# Nanobody mutations at the surface of a DUF3788 protein

The target was a DUF3788 domain-containing protein from the Terrabacteria group: MLAERIDALYDMDRIWDSGGKGWSYELKWRRGGKTLCALYAKEDSIGFMVILGKAEREKFEALRGGFSPQIWAVYDAARTYHDGKWIMFEPTDESLFDDFMRLLAIKRRLNRKSR

The starting binder was a nanobody (VHH): QVQLQESGGGLVQAGGSLRLSCAASGSTLIPVRSGWYRQAPGKEREFVAGIDFLGDTDYADSVKGRFTISRDNAKNTVYLQMNSLKPEDTAVYYCAVSKSFEGYGGRRSEDYYDYWGQGTQVTVSS

Here is the predicted structure of the unmutated complex.
Amino acid sequence: MLAERIDALYDMDRIWDSGGKGWSYELKWRRGGKTLCALYAKEDSIGFMVILGKAEREKFEALRGGFSPQIWAVYDAARTYHDGKWIMFEPTDESLFDDFMRLLAIKRRLNRKSR
Amino acid sequence: QVQLQESGGGLVQAGGSLRLSCAASGSTLIPVRSGWYRQAPGKEREFVAGIDFLGDTDYADSVKGRFTISRDNAKNTVYLQMNSLKPEDTAVYYCAVSKSFEGYGGRRSEDYYDYWGQGTQVTVSS
Repeated sequence: MLAERIDALYDMDRIWDSGGKGWSYELKWRRGGKTLCALYAKEDSIGFMVILGKAEREKFEALRGGFSPQIWAVYDAARTYHDGKWIMFEPTDESLFDDFMRLLAIKRRLNRKSR
Repeated sequence: QVQLQESGGGLVQAGGSLRLSCAASGSTLIPVRSGWYRQAPGKEREFVAGIDFLGDTDYADSVKGRFTISRDNAKNTVYLQMNSLKPEDTAVYYCAVSKSFEGYGGRRSEDYYDYWGQGTQVTVSS
């Protein structure tokens, strides 16, 4: 379901791998050596990861009214490394999926026509 | 849950200006996209202008350079500044918003928008 939403908006390569660190699978969306996001899966759980660089964090933080409070809670708690701020969500239902799509739009412009 | 109220319409001479406002209530999230549409008598409703939550704008060719869409996030209000008005701009103007990326590729289409205002009349006399 979430993967379908991402595919509907982004024409990118899907790269499957073993998940590591307690995840069974990892699915990355990549183009031109850049990663948009990653999905992680195990038996009863999914993970959704986005890494935001400095410019992307500035755009995101300028839009406090554009995201649900749960998004900000995870963002504020996430750690920044050399390659960016690693924001991992572990949703239990679809309630945040629209927020996830907004977050992806900050990182990369939509490149696939819907429908 | 979202209610939209347009204001700022009226009668104006050709060459004049008007500023339309669209105030949203019932939600504090910035919509994914806000748009202005218009319908003249006997014609189909047509796209005028759009702005997404990142601030990127889009205009119909007939209004480009004369109309400016903008947004005040603190007031949850979208504006349409209309300059150099012509009699052919006479129409009922509607604002609309969508809170989802579903169908975004067709975002000039009316079908993309979930919430609509009741419209405000703009009349441009020669």

Residues were numbered sequentially along each chain, without an antibody numbering scheme. The site combined helices and loops. Binder L29 and I30 in CDR1 lay along the target's G65–F67 loop. In CDR2, F53 and L54 together covered target L63, R102 and A105, while D56 paired with target R109. In CDR3, F101 and Y104 occupied a patch formed by target L9, M101, R102 and L110.

All structures and outcomes came from computational prediction, and none was confirmed by experiment. Each candidate was made from the best design so far, the incumbent, and compared with it.

## Around target R102 and D98

V32R, in CDR1, underperformed the starting design by a wide margin in silico. The valine had only grazed target R102, and with arginine the binder had no reliable placement. A long side chain may have crowded this spot, with repulsion between the two arginines as a possible added cost.

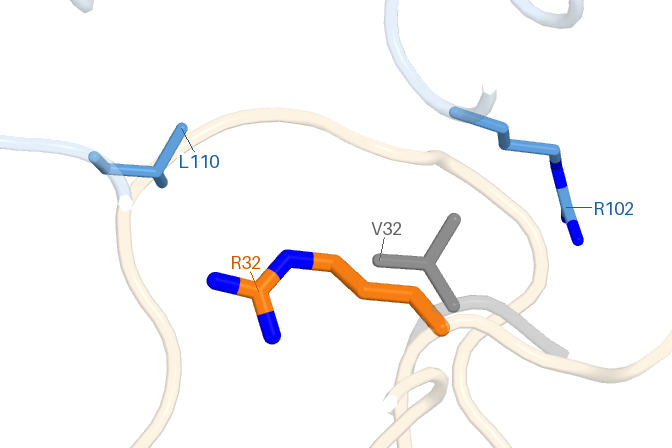
V32R is shown with target R102 and L110, with the old side chain in gray, the new one in orange and target residues in blue. The close-ups each come from a single predicted structure, whose polar contacts are dashed; the discussion ignores those that don't recur across predictions.

The CDR3 mutation S100R was predicted to be damaging. Serine had been in faint contact with target D98. Although arginine could in principle pair with that acid, the candidate yielded no dependable complex, perhaps because the side chain was too large for the position.

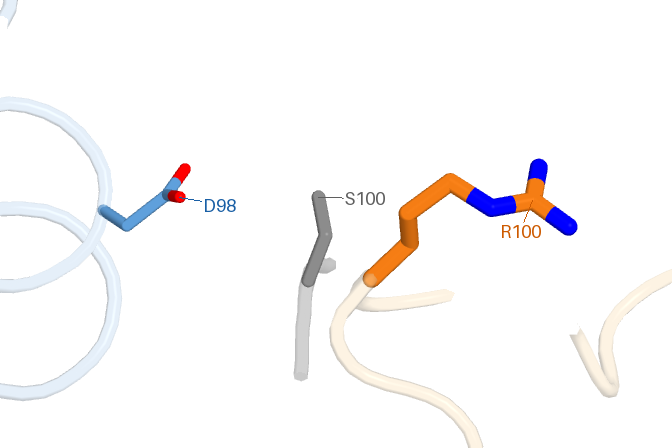
S100R is shown beside target D98.

Combining L29F in CDR1 with K99D in CDR3 was predicted to be severely damaging. Binder L29 had rested on target F67, and K99 had brushed target D98 and R102. Afterwards the binding geometry was uncertain. The ring may have fitted poorly, or the new acid may have repelled target D98, but the two effects could not be separated.

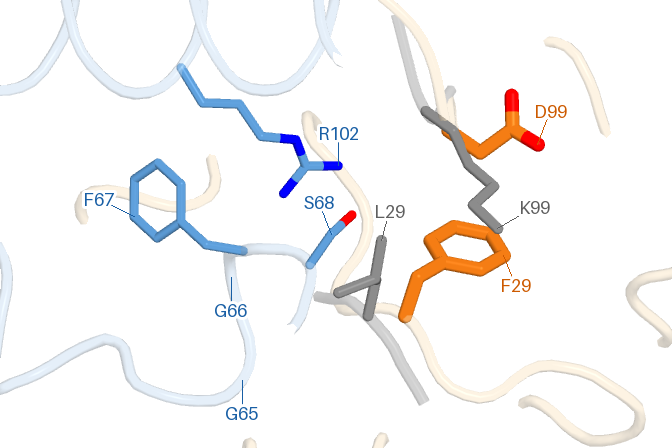
L29F and K99D are laid onto the earlier design's pose, with target G65, G66, F67, S68 and R102.

## The nonpolar patches and target R109

A candidate carrying I30W in CDR1 and L54E in CDR2 underperformed in silico. Binder I30 had lain against target G65 and G66, with backbone hydrogen bonds to G65 and R102, while L54 had covered target A105. No convincing arrangement replaced these contacts. Placing a charge against alanine's methyl group was one plausible cost, and the bulk of tryptophan another.

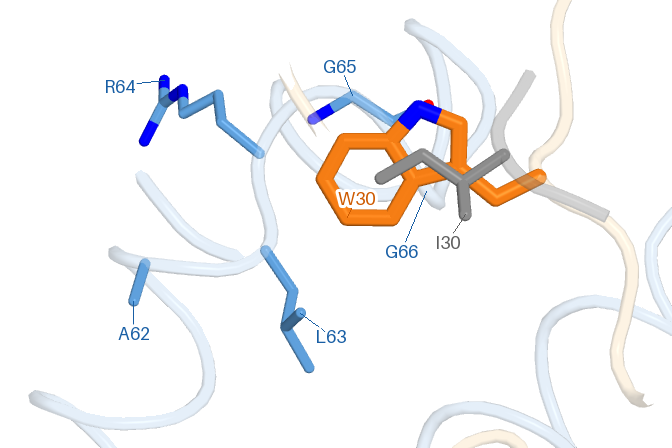
I30W is shown with the target stretch from A62 to G66.

D56A in CDR2 and F101T in CDR3 were together predicted to be damaging. Alanine removed the carboxylate that had bridged to target R109, and threonine replaced a ring that had spanned target L9, M101, R102 and L110. Either loss could have explained why the binder's position became uncertain.

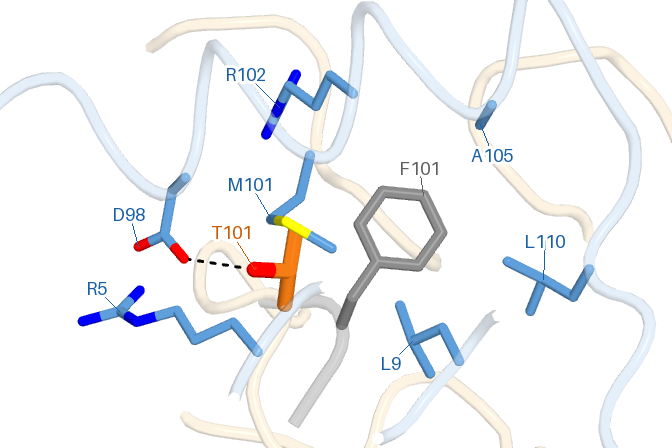
F101T is shown among target residues including L9, M101, R102 and L110.

With D56Q in CDR2 and G103H in CDR3, the design underperformed in silico. Glutamine could not preserve the salt bridge to target R109, and the complex was poorly defined. Binder G103 had made no consistent contact, although glycine can permit loop shapes that histidine disfavors, so either mutation might have been responsible.

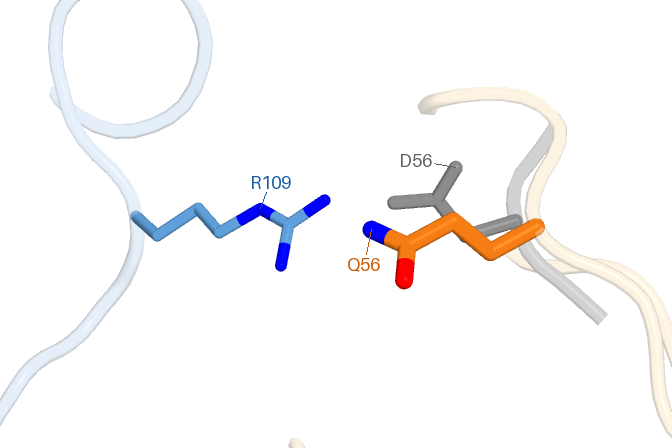
D56Q is shown beside target R109.

Pairing F53L in CDR2 with S100A in CDR3 was predicted to be strongly damaging. The F53 ring had pressed against target L63, R102 and A105, and the serine had just reached target D98. The candidate could not be placed with confidence. Leucine offered less flat surface and alanine lacked a hydroxyl, and either could have mattered.

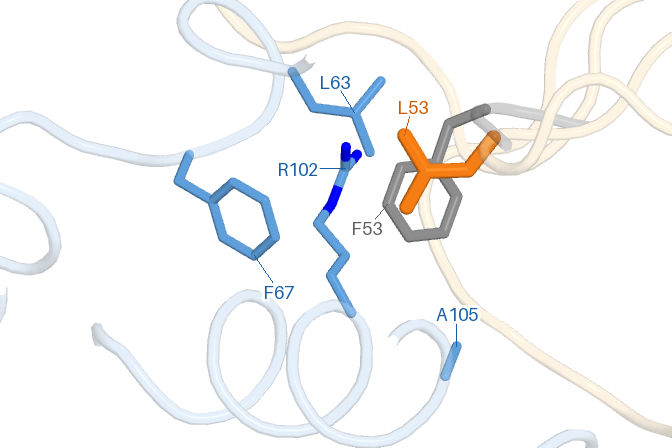
F53L is shown with target L63, F67, R102 and A105.

## The target's glycine loop and neighboring helices

The combination of I30Y in CDR1 and L54I in CDR2 outperformed the starting design in silico and became the incumbent. Y30 kept the packing against target G65 and G66 and the backbone hydrogen bond to R102. It also reached target L63, although the backbone bond to G65 disappeared. I54 sat on target A105 as leucine had.

The neighbors adjusted too. Binder L29 gained target G66, and F53 exchanged target A105 for G66 and F67. Glycines leave the backbone exposed, so a flat ring may have suited this loop, but this candidate alone could not divide the credit between its mutations.

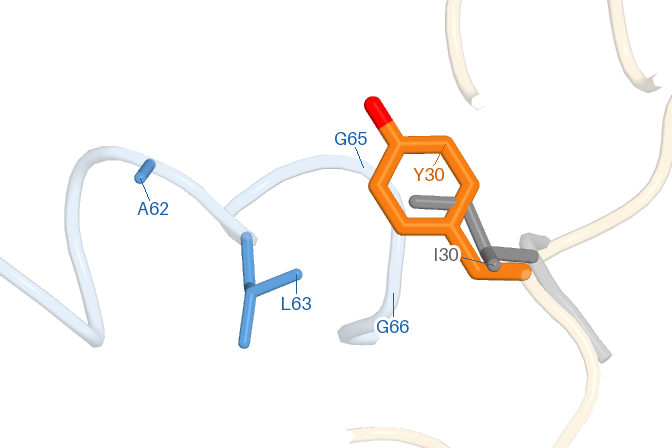
I30Y is shown with target A62, L63, G65 and G66.

On this new background, V32E in CDR1 was predicted to be damaging. Valine had packed against target R102, and glutamate formed a salt bridge with it. However, the binder shifted, so that L29 lost target G66 and F67 and Y30 lost target L63. Accommodating the longer side chain apparently cost more in packing than the charge pair returned.

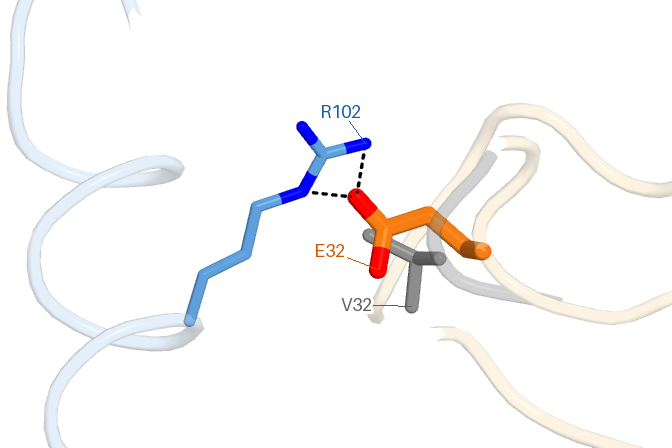
V32E is shown beside target R102.

D56V in CDR2, together with Y104E in CDR3, underperformed badly in silico. Valine gave up the salt bridge to target R109, while glutamate put a charge where tyrosine had covered target L9 and L110. No trustworthy pose emerged. Both mutations seemed chemically mismatched to their surroundings, though neither was tested alone.

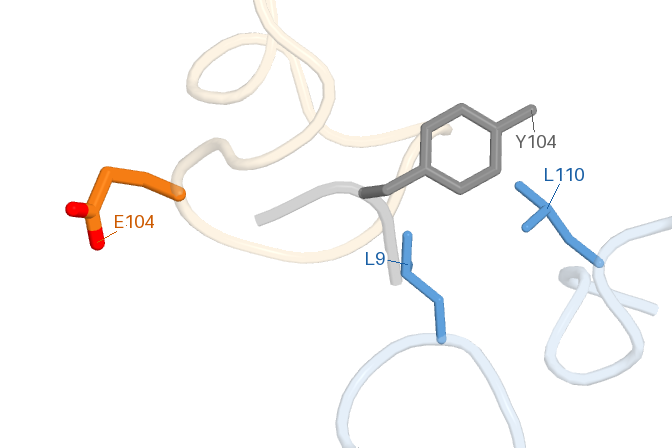
Y104E is laid onto the earlier design's pose, with target L9 and L110.

Y30S in CDR1 and the reversion I54L in CDR2 were jointly predicted to be highly damaging. Tyrosine had covered target L63, G65 and G66, and isoleucine had met target A105. Without them, the binder's placement was unresolved. Leucine had been compatible with the starting pose, which suggested that losing the ring mattered, although the reversion could also have contributed.

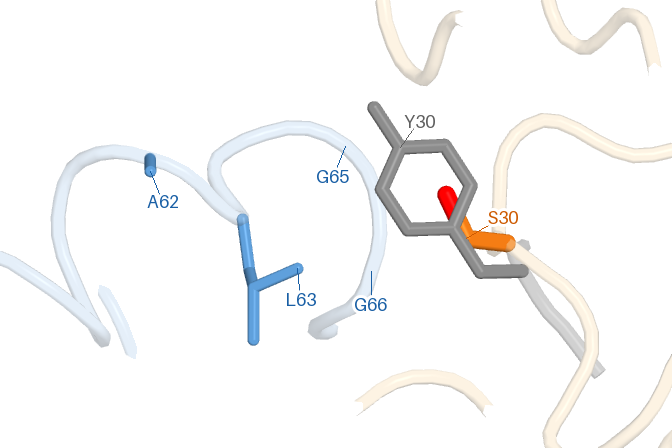
Y30S is shown with target A62, L63, G65 and G66.

The CDR1 mutation V32I greatly underperformed the incumbent in silico. It added only one carbon to the side chain lying against target R102, yet left no well-defined complex. Arginine, glutamate and isoleucine differ in charge but are all larger than valine, so limited room was the simplest inference.

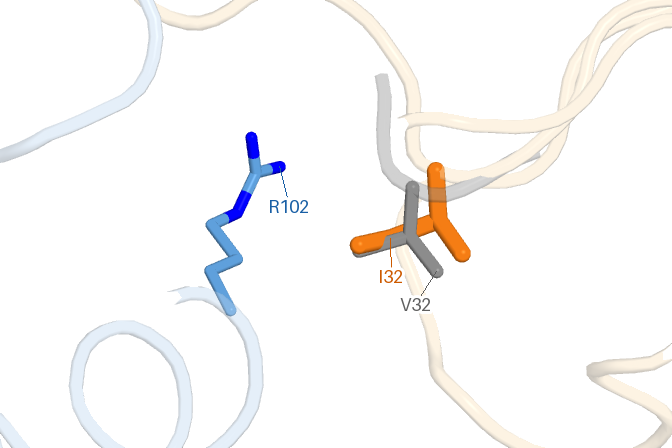
V32I is shown beside target R102.

## The CDR3 face

F101Y, in CDR3, was predicted to be advantageous and was carried forward. Tyrosine met the same target residues as phenylalanine had in the incumbent: L9, M101, R102, A105 and L110. The ring thus still covered this largely nonpolar patch, but the contacts did not reveal why the hydroxyl helped.

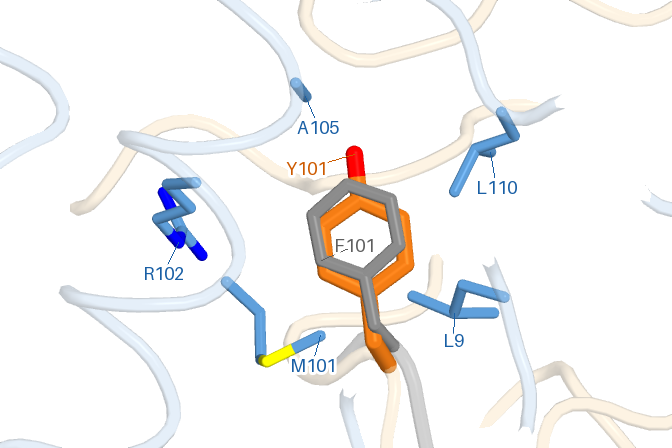
F101Y is shown with target L9, M101, R102, A105 and L110.

Farther along CDR3, Y112S outperformed the incumbent in silico and was also kept. The tyrosine had only skimmed target R115, and serine made no persistent contact. An effect on the loop's conformation was possible, but no new interaction accounted for the gain.

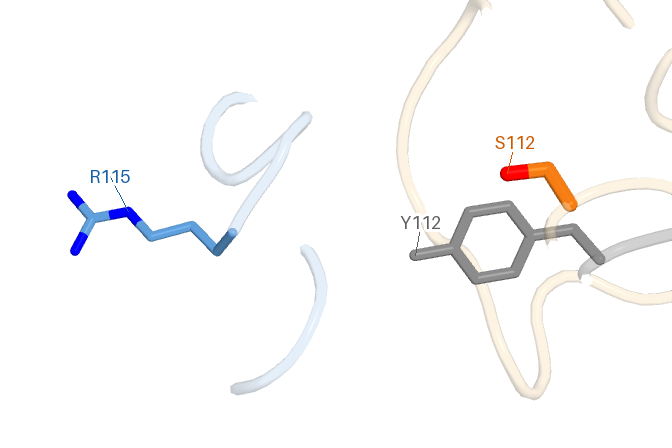
Y112S is shown with target R115.

## Across the three binder loops

Y30V, in CDR1, underperformed in silico. Valine retained target G66 and the backbone hydrogen bond to target R102, but no longer reached L63 or G65. This single mutation supported the inference that tyrosine's broad coverage of the loop and adjacent helix was useful.

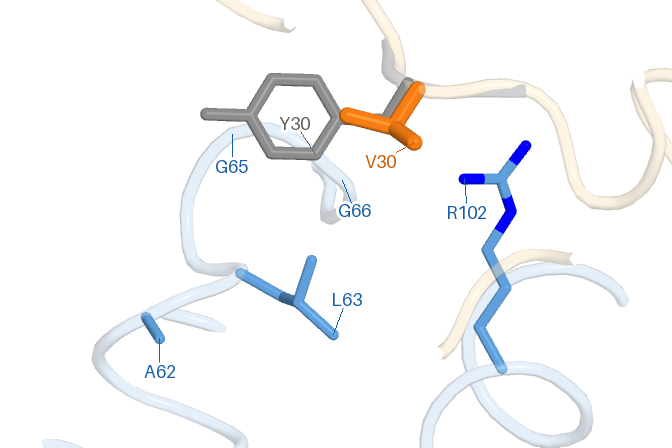
Y30V is shown with target A62, L63, G65, G66 and R102.

In CDR3, R108D was predicted to be damaging. Neither residue was in steady contact with the target, so the contacts offered no explanation. Reversing the charge might have altered the loop or the binder's overall electrostatics.

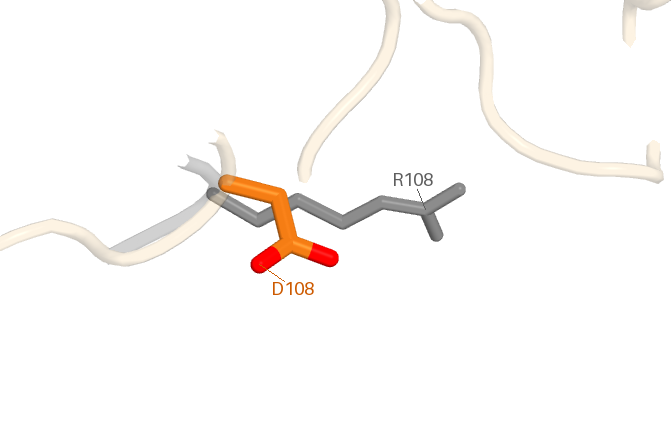
R108D is shown with no target residue close enough to be drawn.

The CDR2 reversion I54L, made alone, underperformed in silico. Leucine kept the contact with target A105 and added target I106, so touching more of the target did not ensure a better prediction. Isoleucine, which branches closer to the backbone, may have fitted the surface or supported the loop better.

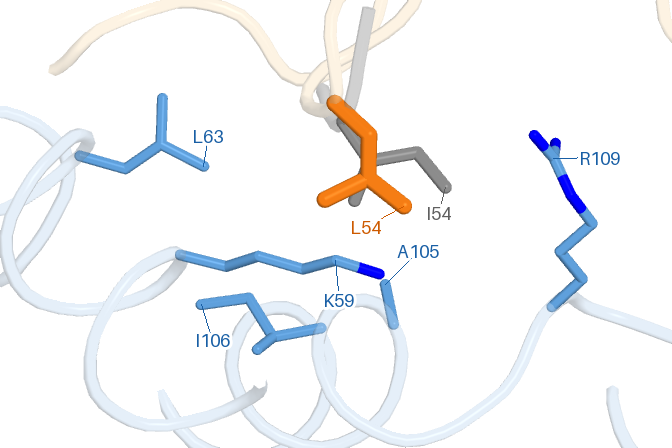
I54L is shown with target K59, L63, A105, I106 and R109.

## The whole interface

The best design carried I30Y, L54I, F101Y and Y112S: QVQLQESGGGLVQAGGSLRLSCAASGSTLYPVRSGWYRQAPGKEREFVAGIDFIGDTDYADSVKGRFTISRDNAKNTVYLQMNSLKPEDTAVYYCAVSKSYEGYGGRRSEDSYDYWGQGTQVTVSS

It far outperformed the starting design in silico, and its interface was predicted with moderate confidence. Unmutated CDR3 residues also made polar contacts in this model. Binder K99 formed a backbone hydrogen bond to target R102, S100 a hydrogen bond to target D98, and E102 a salt bridge with target R5.

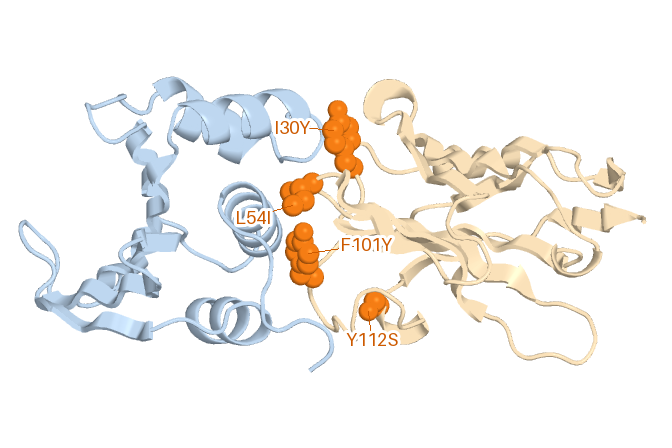
The final complex is shown with the target in pale blue, the binder in pale orange and the side chains that differ from the start as orange spheres.

The predictions favored aromatic coverage of two target patches. Binder Y30 and F53, assisted by L29, covered the region from target L63 to F67, while Y101 and Y104 covered the surface around target L9 and L110. Single mutations supported tyrosine at binder positions 30 and 101, a compact valine at 32 against target R102, isoleucine at 54 against target A105, and serine over arginine at 100. Away from the main contacts, they favored binder S112 and R108. The case for binder L29, F53, Y104 and the acidic D56 opposite target R109 rested on contacts and paired mutations, and was less direct.

The predictions disfavored enlarging binder position 32, shrinking the contacting aromatic residues, removing the acid at 56, and putting charges against nonpolar target surface. They also argued against adding a salt bridge at the expense of existing packing.